User: The target is a RanBP2-type domain-containing protein from Fusarium.

Target sequence: MIETYDKPPETILFWQCRQRLDTKTKCKYLNNKENMTCNGCKSKRGKGDVALDQYKRKIGVLQKVEGVVEYWEHLEPKDSIQEGGTGV

Starting antibody Fv, numbered sequentially along each chain: VH: QVQLVQSGGGLVQPGGSLRVSCAASGFTLGDYDMDWVRQAPGKGFEWVGRSGSEAQGLTTEYAASVRGRFTISRHTSEDLLYLELNTVKTEDTAVYFCARGKPQKGYPPLQELLFGIWGQGTMVTVSS VL: DIQMTQSPSSVSASVGDRVIITCRASQGIDNDLAWYQQKPGRAPRLLIYDADDLESGVPSRFSGRGSGTEFTLTINSLQPEDFATYYCQQDDDYLPTFGGGTKVEIK

Backbone model:
């Protein structure tokens, strides 16, 4: 059901580590796309980690890693408009 | 002991500019992400933007509604955070809060407390 | 973006009542959910983080529950000082979003 690609979304600039540190805590450290290891928790980029664009919007999720190949879900970002916001 | 004290704000005409300030005490501002969140009169909250910690390279992010018009900056040696509102619209009328985000500590992260500490809020009124 | 939907929008209750507020996320957010209390003219106060962890200094009559997409805040014995508006906020996505709020009025 989930379509994956063997490369991250083309507009990736950052990725957020989503690796668990304990049962209630995820890392969430922000990394440049060139880093293959999280500067926060030192985990290799892996399943669950999130690709972000230049505006830090979620554009992809790493679904699995097989050897050196990463398989990414690609997402189309949308901006959120909250009550009282000005949104366009 | 740990607190954020805001200043600035007030009345501004559409198309105008103003700056609001946020002073940290009891902690080192550079160690944390810092966010701006606004609340229009009688409404809920809208995230405005984030200034990343020094460990995050002091990057800035903005909500689409303010991108290109607002600027977040820091005077880190004085533990001051700024929000500059430019080319303001009536829709920007709100109370603006600064809030402390995540710490720069990467391993292991000690807390996931986003917005545990808020400033008192600063009213900005955009009216012609 | 992750939409946060709160219900009810308001509730009237008496001192001593049990009040339950619901927050629903448009997608799974694990336990990355916070609850805030805001009184008129004041900054919000963090009550609950990580869905069910009480912030220091918050009375034990407040409790949080839930994971994934469905979350509740419970006030087990409403006190006069609990008259306020309550907001949920997701901390799963890099960009945070808030619920629309629930106003608790004391009868």
């Amino acid at each position: 059901m989930i379509e994956t690609y063997d490369k991250p979304p083309e507009t990736i600039l950052f990725w957020q580590c989503r690796q668990r540190l304990d049962t209630k805590t995820k890392c969430k450290y922000l990394n440049n796309k060139e880093n293959m290891t999280c500067n926060g928790c030192k985990s290799k980029r892996g399943k669950g980690d999130v690709a972000l664009d230049q505006y830090k919007r979620k554009i992809g999720v790493l679904q699995k890693v097989e050897g050196v190949v990463e398989y990414w879900e690609h997402l189309e970002p949308k901006d959120s408009i909250q009550e009282g916001g000005t949104g366009v | 002991q740990v607190q954020l004290v805001q200043s600035g704000g007030g009345l501004v005409q559409p198309g105008g500019s103003l700056r609001v300030s946020c002073a940290a005490s009891g902690f080192t501002l550079g160690d944390y992400d810092m966010d701006w969140v606004r609340q229009a009169p009688g409404k809920g909250f809208e995230w405005v933007g984030r200034s990343g910690s020094e460990a995050q390279g002091l990057t800035t992010e903005y909500a689409a509604s303010v991108r290109g018009r607002f600027t977040i900056s820091r005077h880190t040696s004085e533990d001051l955070l700024y929000l500059e509102l430019n080319t303001v619209k009536t829709e920007d009328t709100a109370v603006y809060f600064c809030a402390r985000g995540k710490p720069q500590k990467g391993y292991p992260p000690l807390q996931e407390l986003l917005f545990g500490i808020w400033g008192q809020g600063t009213m900005v009124t955009v009216s012609s | 973006d992750i939409q946060m939907t709160q219900s009810p929008s308001s509730v009237s209750a008496s001192v001593g009542d049990r009040v339950i507020i619901t927050c629903r996320a448009s997608q799974g957010i694990d336990n990355d959910l916070a609850w805030y209390q805001q009184k008129p003219g004041r900054a919000p106060r963090l009550l609950i983080y990580d869905a069910d962890d009480l912030e220091s200094g918050v009375p034990s009559r407040f409790s949080g529950r839930g994971s994934g997409t469905e979350f509740t805040l419970t006030i087990n014995s409403l006190q006069p000082e609990d008259f306020a508006t309550y907001y949920c906020q997701q901390d799963d996505d890099y960009l945070p979003t808030f619920g629309g709020g629930t106003k608790v009025e004391i009868k």

Expert: All structures and binding changes here are computed predictions, not measurements.

User: Is binding impaired by heavy-chain P109I, in CDR-H3?

Expert: No, it is predicted to improve, so P109I is carried forward. The proline has no steady partner, whereas the isoleucine rests against target G40. The pose shifts: the heavy-chain A55 backbone gains a hydrogen bond to target Y29, heavy-chain Q104 bonds to the backbone of target K26 and C27, and heavy-chain Y107 leaves target C41. Freeing the loop from proline's constraint may matter as much as the new side chain.

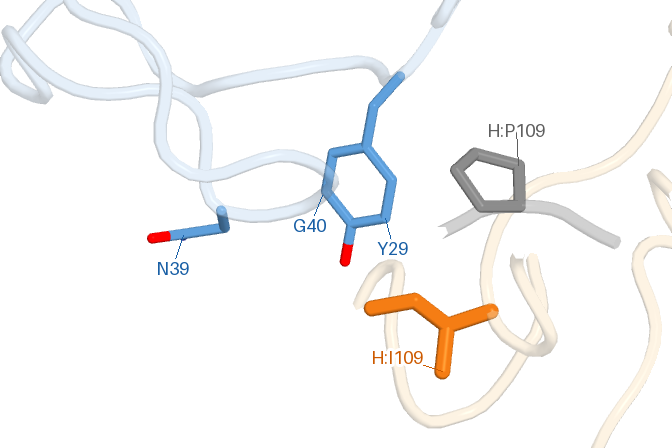
Heavy-chain P109I near target Y29, N39 and G40, with the old binder laid onto the new pose, the old side chain gray, the new one orange and target residues blue. Dashes in these pictures mark polar contacts in a single prediction; the discussion ignores those that don't recur across predictions.

User: Where does light-chain Y94L, in CDR-L3, stand relative to the running best?

Expert: Far behind in predicted binding, so Y94 stays. The tyrosine lies against target L30, L52 and K56, while leucine reaches only Q16 and L52. Neighbouring light-chain L95 also loses target K56, and heavy-chain E112 loses its salt bridge to target K28. A broad ring probably covers this patch better than a smaller, branched side chain.

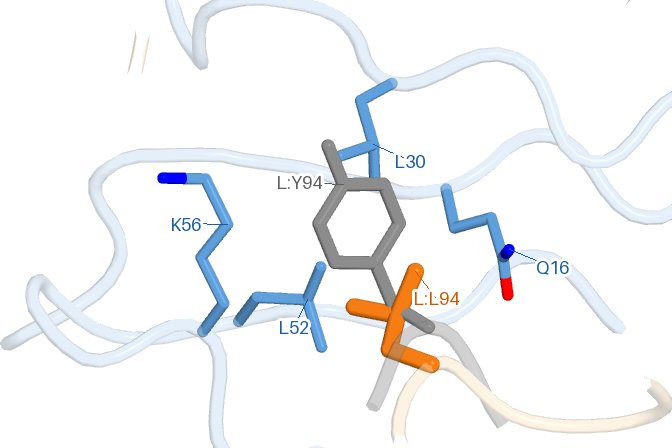
Light-chain Y94L with target Q16, L30, L52 and K56.

User: Summarise the binding consequence of light-chain Y94W.

Expert: Predicted binding is essentially unaltered, and the running best keeps tyrosine. Tryptophan covers the same target residues, L30, L52 and K56, suggesting that the aromatic surface matters more than the hydroxyl.

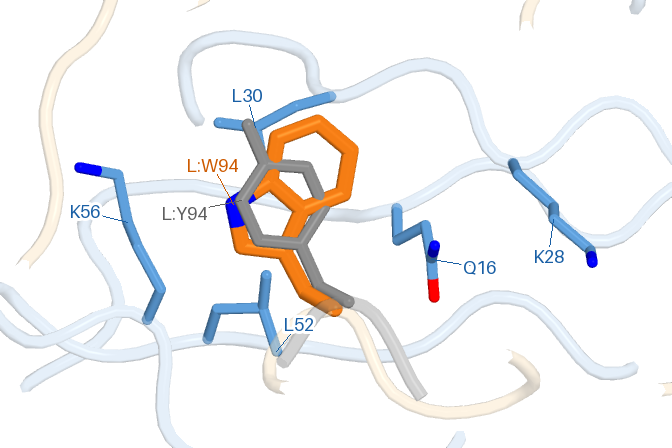
Light-chain Y94W with target Q16, K28, L30, L52 and K56.

User: Do light-chain D32E in CDR-L1 and D92N in CDR-L3 together make a stronger or weaker binder?

Expert: Stronger, by prediction, and both join the running best. D32 forms salt bridges with target K26 and K28; the longer E32 pairs with R18 and K28 and also lies against K28. Neutral N92 gives up the aspartate's bridges to target R18 and K26 but keeps its backbone hydrogen bond to R18. Light-chain D30 now pairs with target R18 too, and heavy-chain L110 meets target L21. The rearranged charges may suit this basic patch better, though neither mutation can be credited alone.

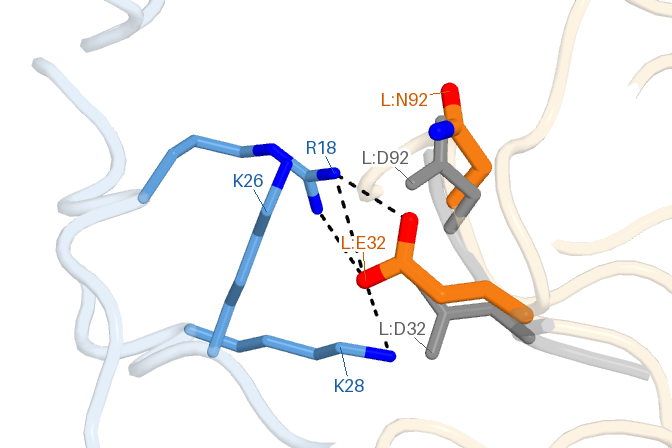
Light-chain D32E and D92N with target R18, K26 and K28.

User: Is binding impaired by light-chain D30N, in CDR-L1?

Expert: No, it is predicted to be preserved, though with no gain D30 stays. The pose shifts, and salt bridges to target R18 and K26 give way to glancing contact. Those bridges appear dispensable, perhaps because light-chain E32 also engages R18.

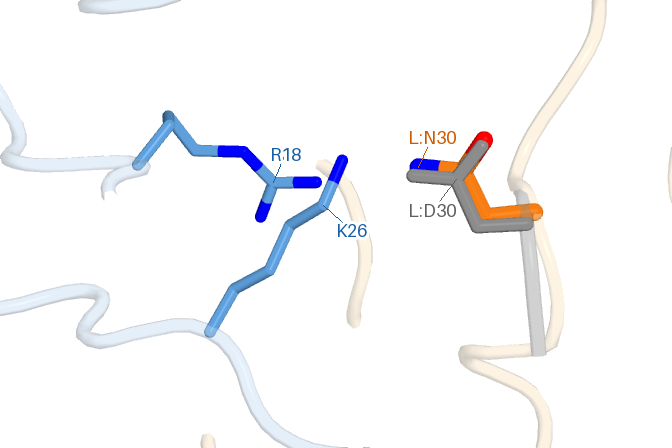
Light-chain D30N with target R18 and K26.

User: Where does light-chain L95M, in CDR-L3, stand against the running best?

Expert: Far behind in the predictions, so it is dropped. Leucine sits against target K56 and R57, while methionine keeps only R57. The pose moves, and light-chain Y94 loses target Q16. Leucine's branched shape may fit the nonpolar stems of these basic residues better than a flexible, unbranched chain does.

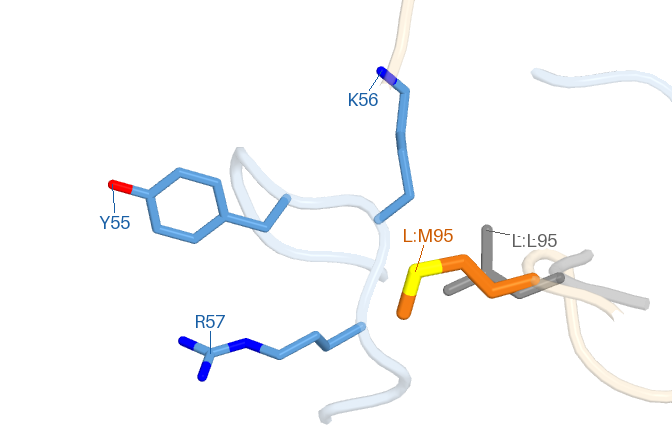
Light-chain L95M with target Y55, K56 and R57.

User: Summarise what light-chain N31W, in CDR-L1, does to binding.

Expert: Predicted binding is greatly reduced, and N31 stays. Its hydrogen bond to the backbone of target K24 is replaced by a ring leaning on K26. In the shifted pose, heavy-chain L110 loses target L21, heavy-chain L113 loses target K28, and light-chain Y94 loses target Q16. The added bulk seems to unsettle packing across the interface.

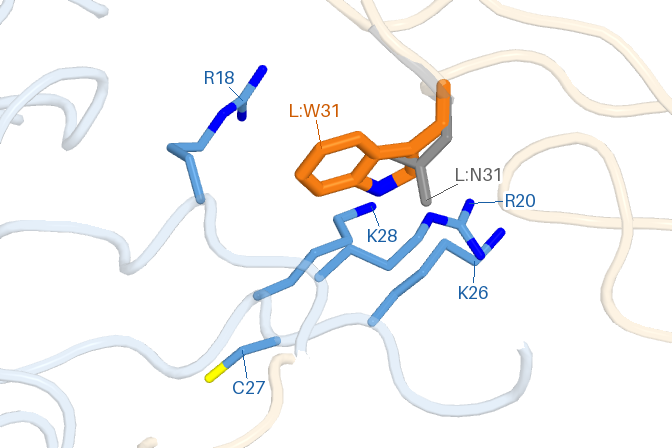
Light-chain N31W with target R18, R20, K26, C27 and K28, the old binder laid onto the new pose.

User: With light-chain D52W, in CDR-L2, would you call the binder stronger or weaker?

Expert: Neither; its computed binding is comparable, and D52 is retained. The salt bridge to target K24 disappears, and tryptophan finds no lasting partner. Elsewhere, heavy-chain Y107 gains contact with target D22 and T25, and light-chain E32 with target K26, while heavy-chain L110 loses target L21. Either the bridge contributes little or the new contacts offset it.

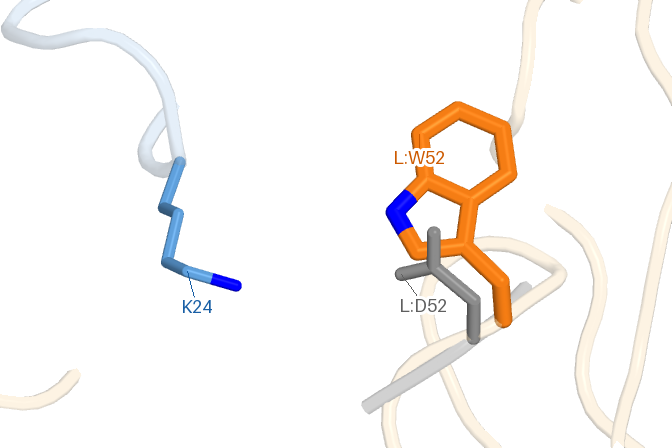
Light-chain D52W with target K24.

User: Is binding impaired by heavy-chain Q104E, in CDR-H3, combined with light-chain D30Y?

Expert: Yes, the predicted loss is large, and neither is kept. E104 lacks the glutamine's hydrogen bond to the target K26 backbone, Y30 lacks the aspartate's bridges to target R18 and K26, and neither settles on the target. As the pose shifts, heavy-chain E112 and light-chain E32 lose their salt bridges to target K28, with E32 turning to K26. That disruption around K28 may explain the loss, but this round cannot separate the mutations.

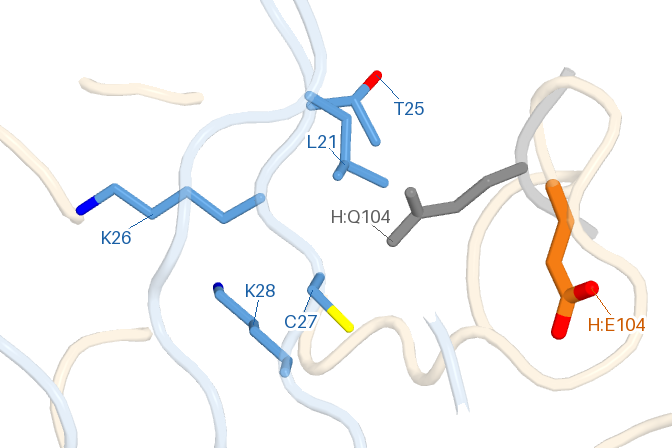
Heavy-chain Q104E with target L21, T25, K26, C27 and K28.

User: Where does heavy-chain Q104I stand relative to the running best?

Expert: Ahead in predicted binding, so it becomes the running best. The hydrogen bond to the target K26 backbone is exchanged for packing against target L21 and T25. The pose adjusts, bringing heavy-chain I109 against target Y29 and G40. A leucine side chain and a threonine methyl offer nonpolar surface, which plausibly suits isoleucine better than glutamine.

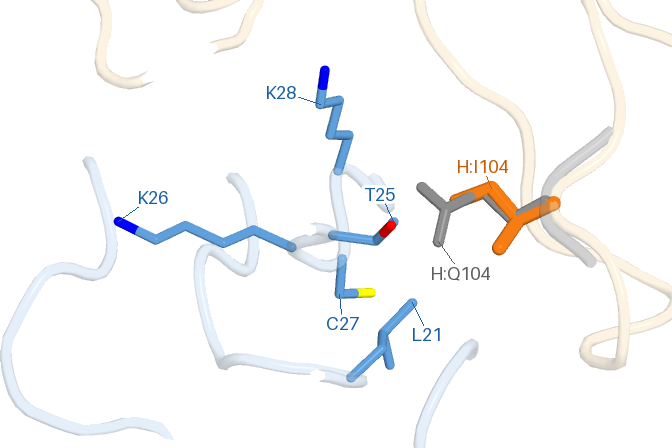
Heavy-chain Q104I with target L21, T25, K26, C27 and K28.

User: Summarise the effect of heavy-chain T59A, in CDR-H2.

Expert: Modelled binding is about the same, so T59 stays. Both threonine and alanine only graze target L30, so trimming the side chain probably removes little. Heavy-chain E61 gains contact with target Y55, while light-chain Y94 loses target Q16.

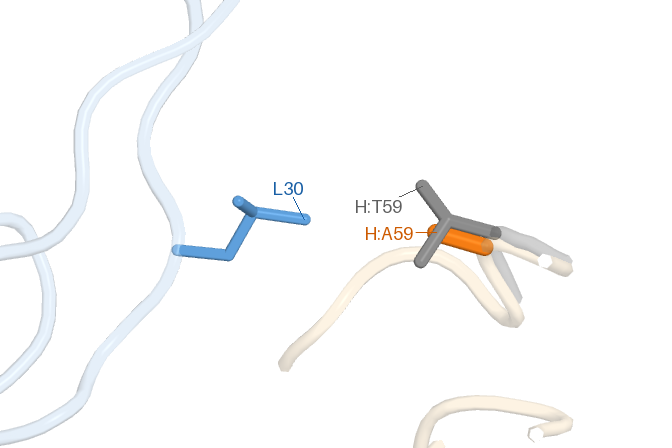
Heavy-chain T59A with target L30.

User: Does light-chain D91G, in CDR-L3, give a stronger or weaker binder?

Expert: Weaker, as predicted, and it is set aside. D91 holds target K28 through a salt bridge and a backbone hydrogen bond, whereas glycine hardly reaches it. Light-chain E32 also loses its bridge to target R18, and heavy-chain T60 its backbone hydrogen bond to target K56. New contacts, including those from light-chain Q27 and D93 to target K58, apparently do not compensate.

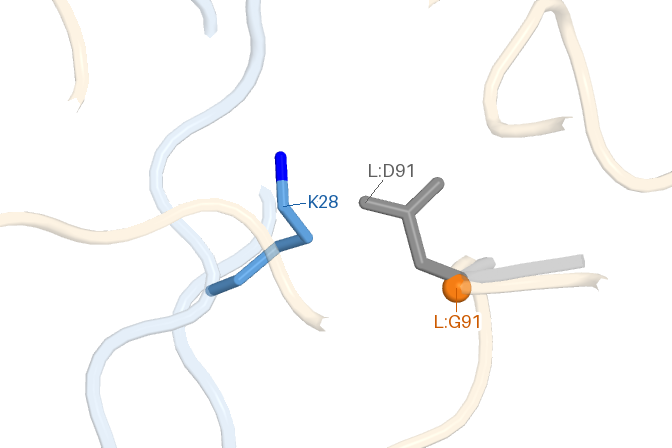
Light-chain D91G with target K28.

User: Is binding impaired by light-chain L95Q?

Expert: Yes, it is predicted to be impaired, so L95 stays. Glutamine bonds to the backbone of target Y55 but gives up leucine's packing against K56 and R57, and light-chain Y94 loses target Q16. As with methionine, losing leucine's fit against K56 is a plausible cause.

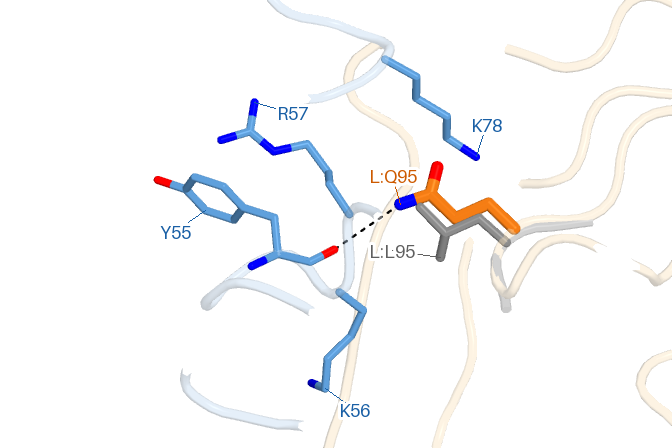
Light-chain L95Q with target Y55, K56, R57 and K78.

User: Where does light-chain D30P stand against the running best?

Expert: Behind in computed binding, and it is not kept. The bridges to target R18 and K26 go, leaving proline just brushing K26. Heavy-chain T60 also loses target K56, and heavy-chain I109 loses target Y29. Since asparagine sheds the same bridges without cost in an earlier round, proline's backbone constraint is a likelier cause than the missing charge.

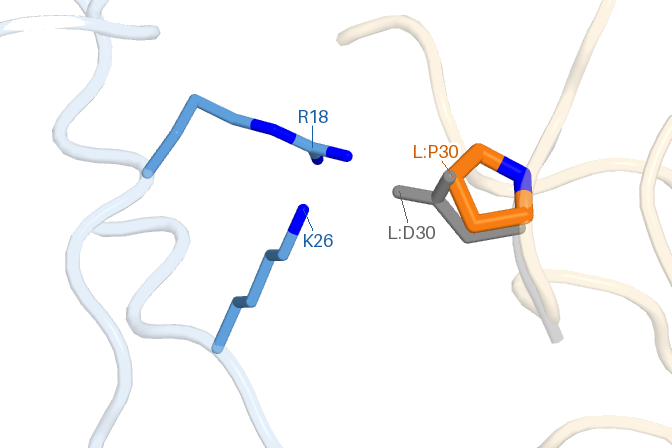
Light-chain D30P with target R18 and K26.

User: Summarise the binding consequence of light-chain D53E, in CDR-L2.

Expert: No real change is predicted, and D53 remains. Glutamate keeps the salt bridge to target K24 and adds some packing against it, but the extra reach brings no evident benefit.

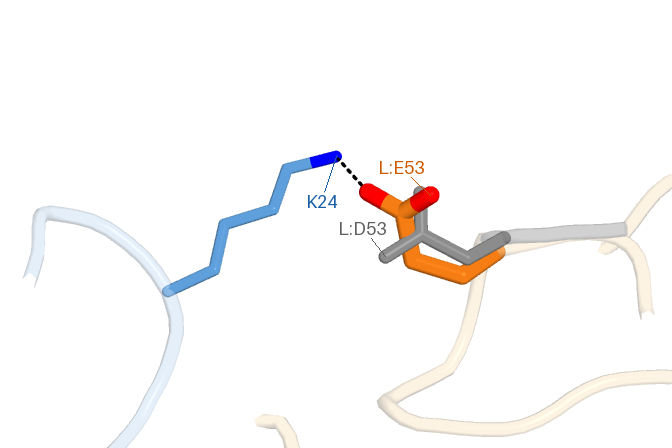
Light-chain D53E with target K24.

User: Would heavy-chain Y107P, in CDR-H3, plus light-chain Y94L make a stronger or weaker binder?

Expert: Much weaker in the predictions, so both tyrosines stay. Y107 lies against target L21 and bonds to its backbone, while proline makes no steady contact. This time L94 keeps the tyrosine's partners, target Q16, L30, L52 and K56, although light-chain L95 loses target R57, and heavy-chain T60 and I109 lose target K56 and G40, respectively. Y94L alone is already very costly in its earlier round, so the share due to Y107P is unknown.

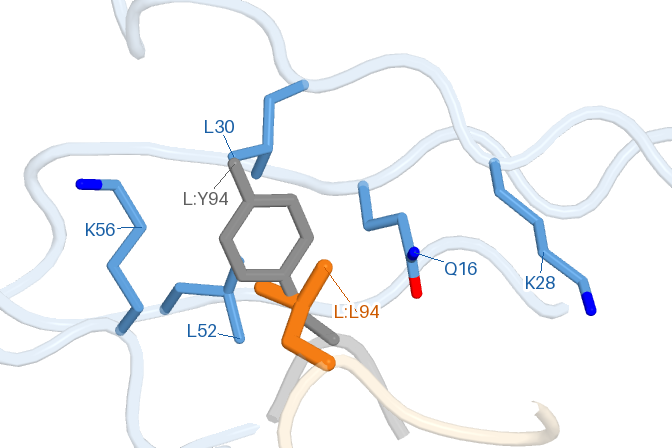
Light-chain Y94L with target Q16, K28, L30, L52 and K56.

User: Is binding impaired by heavy-chain I109V?

Expert: No, it is expected to be preserved, and the running best keeps I109. Isoleucine rests on target Y29 and G40, while the shorter valine only skims Y29. This suggests that the gain from P109I owes more to replacing proline than to isoleucine's particular contacts.

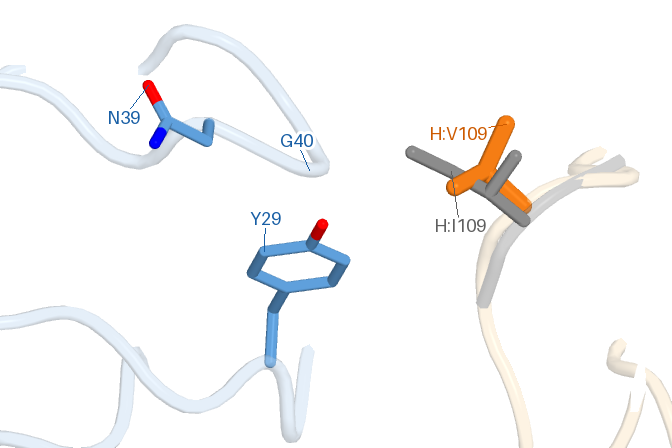
Heavy-chain I109V with target Y29, N39 and G40.

User: Which design is best overall?

Expert: The one carrying heavy-chain Q104I and P109I with light-chain D32E and D92N. It is predicted to bind far better than the starting antibody, and its interface is modelled with confidence.

Final sequence: VH: QVQLVQSGGGLVQPGGSLRVSCAASGFTLGDYDMDWVRQAPGKGFEWVGRSGSEAQGLTTEYAASVRGRFTISRHTSEDLLYLELNTVKTEDTAVYFCARGKPIKGYPILQELLFGIWGQGTMVTVSS VL: DIQMTQSPSSVSASVGDRVIITCRASQGIDNELAWYQQKPGRAPRLLIYDADDLESGVPSRFSGRGSGTEFTLTINSLQPEDFATYYCQQDNDYLPTFGGGTKVEIK

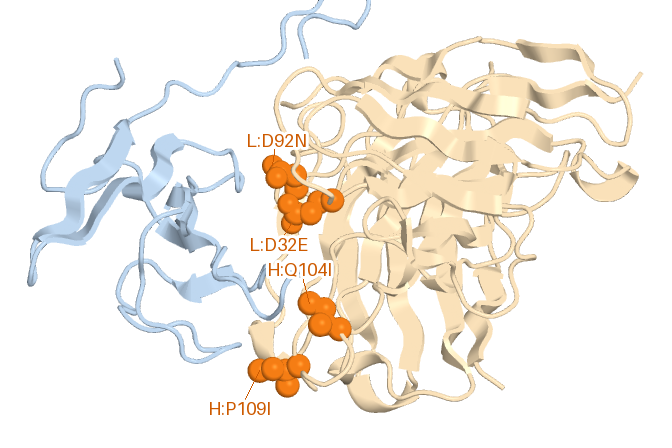
The whole final complex, with the target pale blue, the binder pale orange and side chains that differ from the start as orange spheres.

User: What does this target want from a binder?

Expert: The predictions favor acidic side chains around target K28, supplied by light-chain D91 and E32 and heavy-chain E112, with E32 supported as a pair with light-chain N92. Other salt bridges seem to matter less, since light-chain D30 or D52 can each lose its charge without a predicted cost.

They also favor well-fitted nonpolar packing: an aromatic ring, tyrosine or tryptophan, at light-chain 94 against target L30, L52 and K56; leucine at light-chain 95 against target K56 and R57; and isoleucine at heavy-chain 104 against target L21 and T25. Heavy-chain 109 accepts isoleucine or valine.

They disfavor proline at heavy-chain 109 and, in the light chain, proline at 30, tryptophan in place of the small, hydrogen-bonding N31, glycine at 91, leucine at 94, and methionine or glutamine at 95. Heavy-chain Q104E and Y107P and light-chain D30Y are suspect, but appear only in combinations.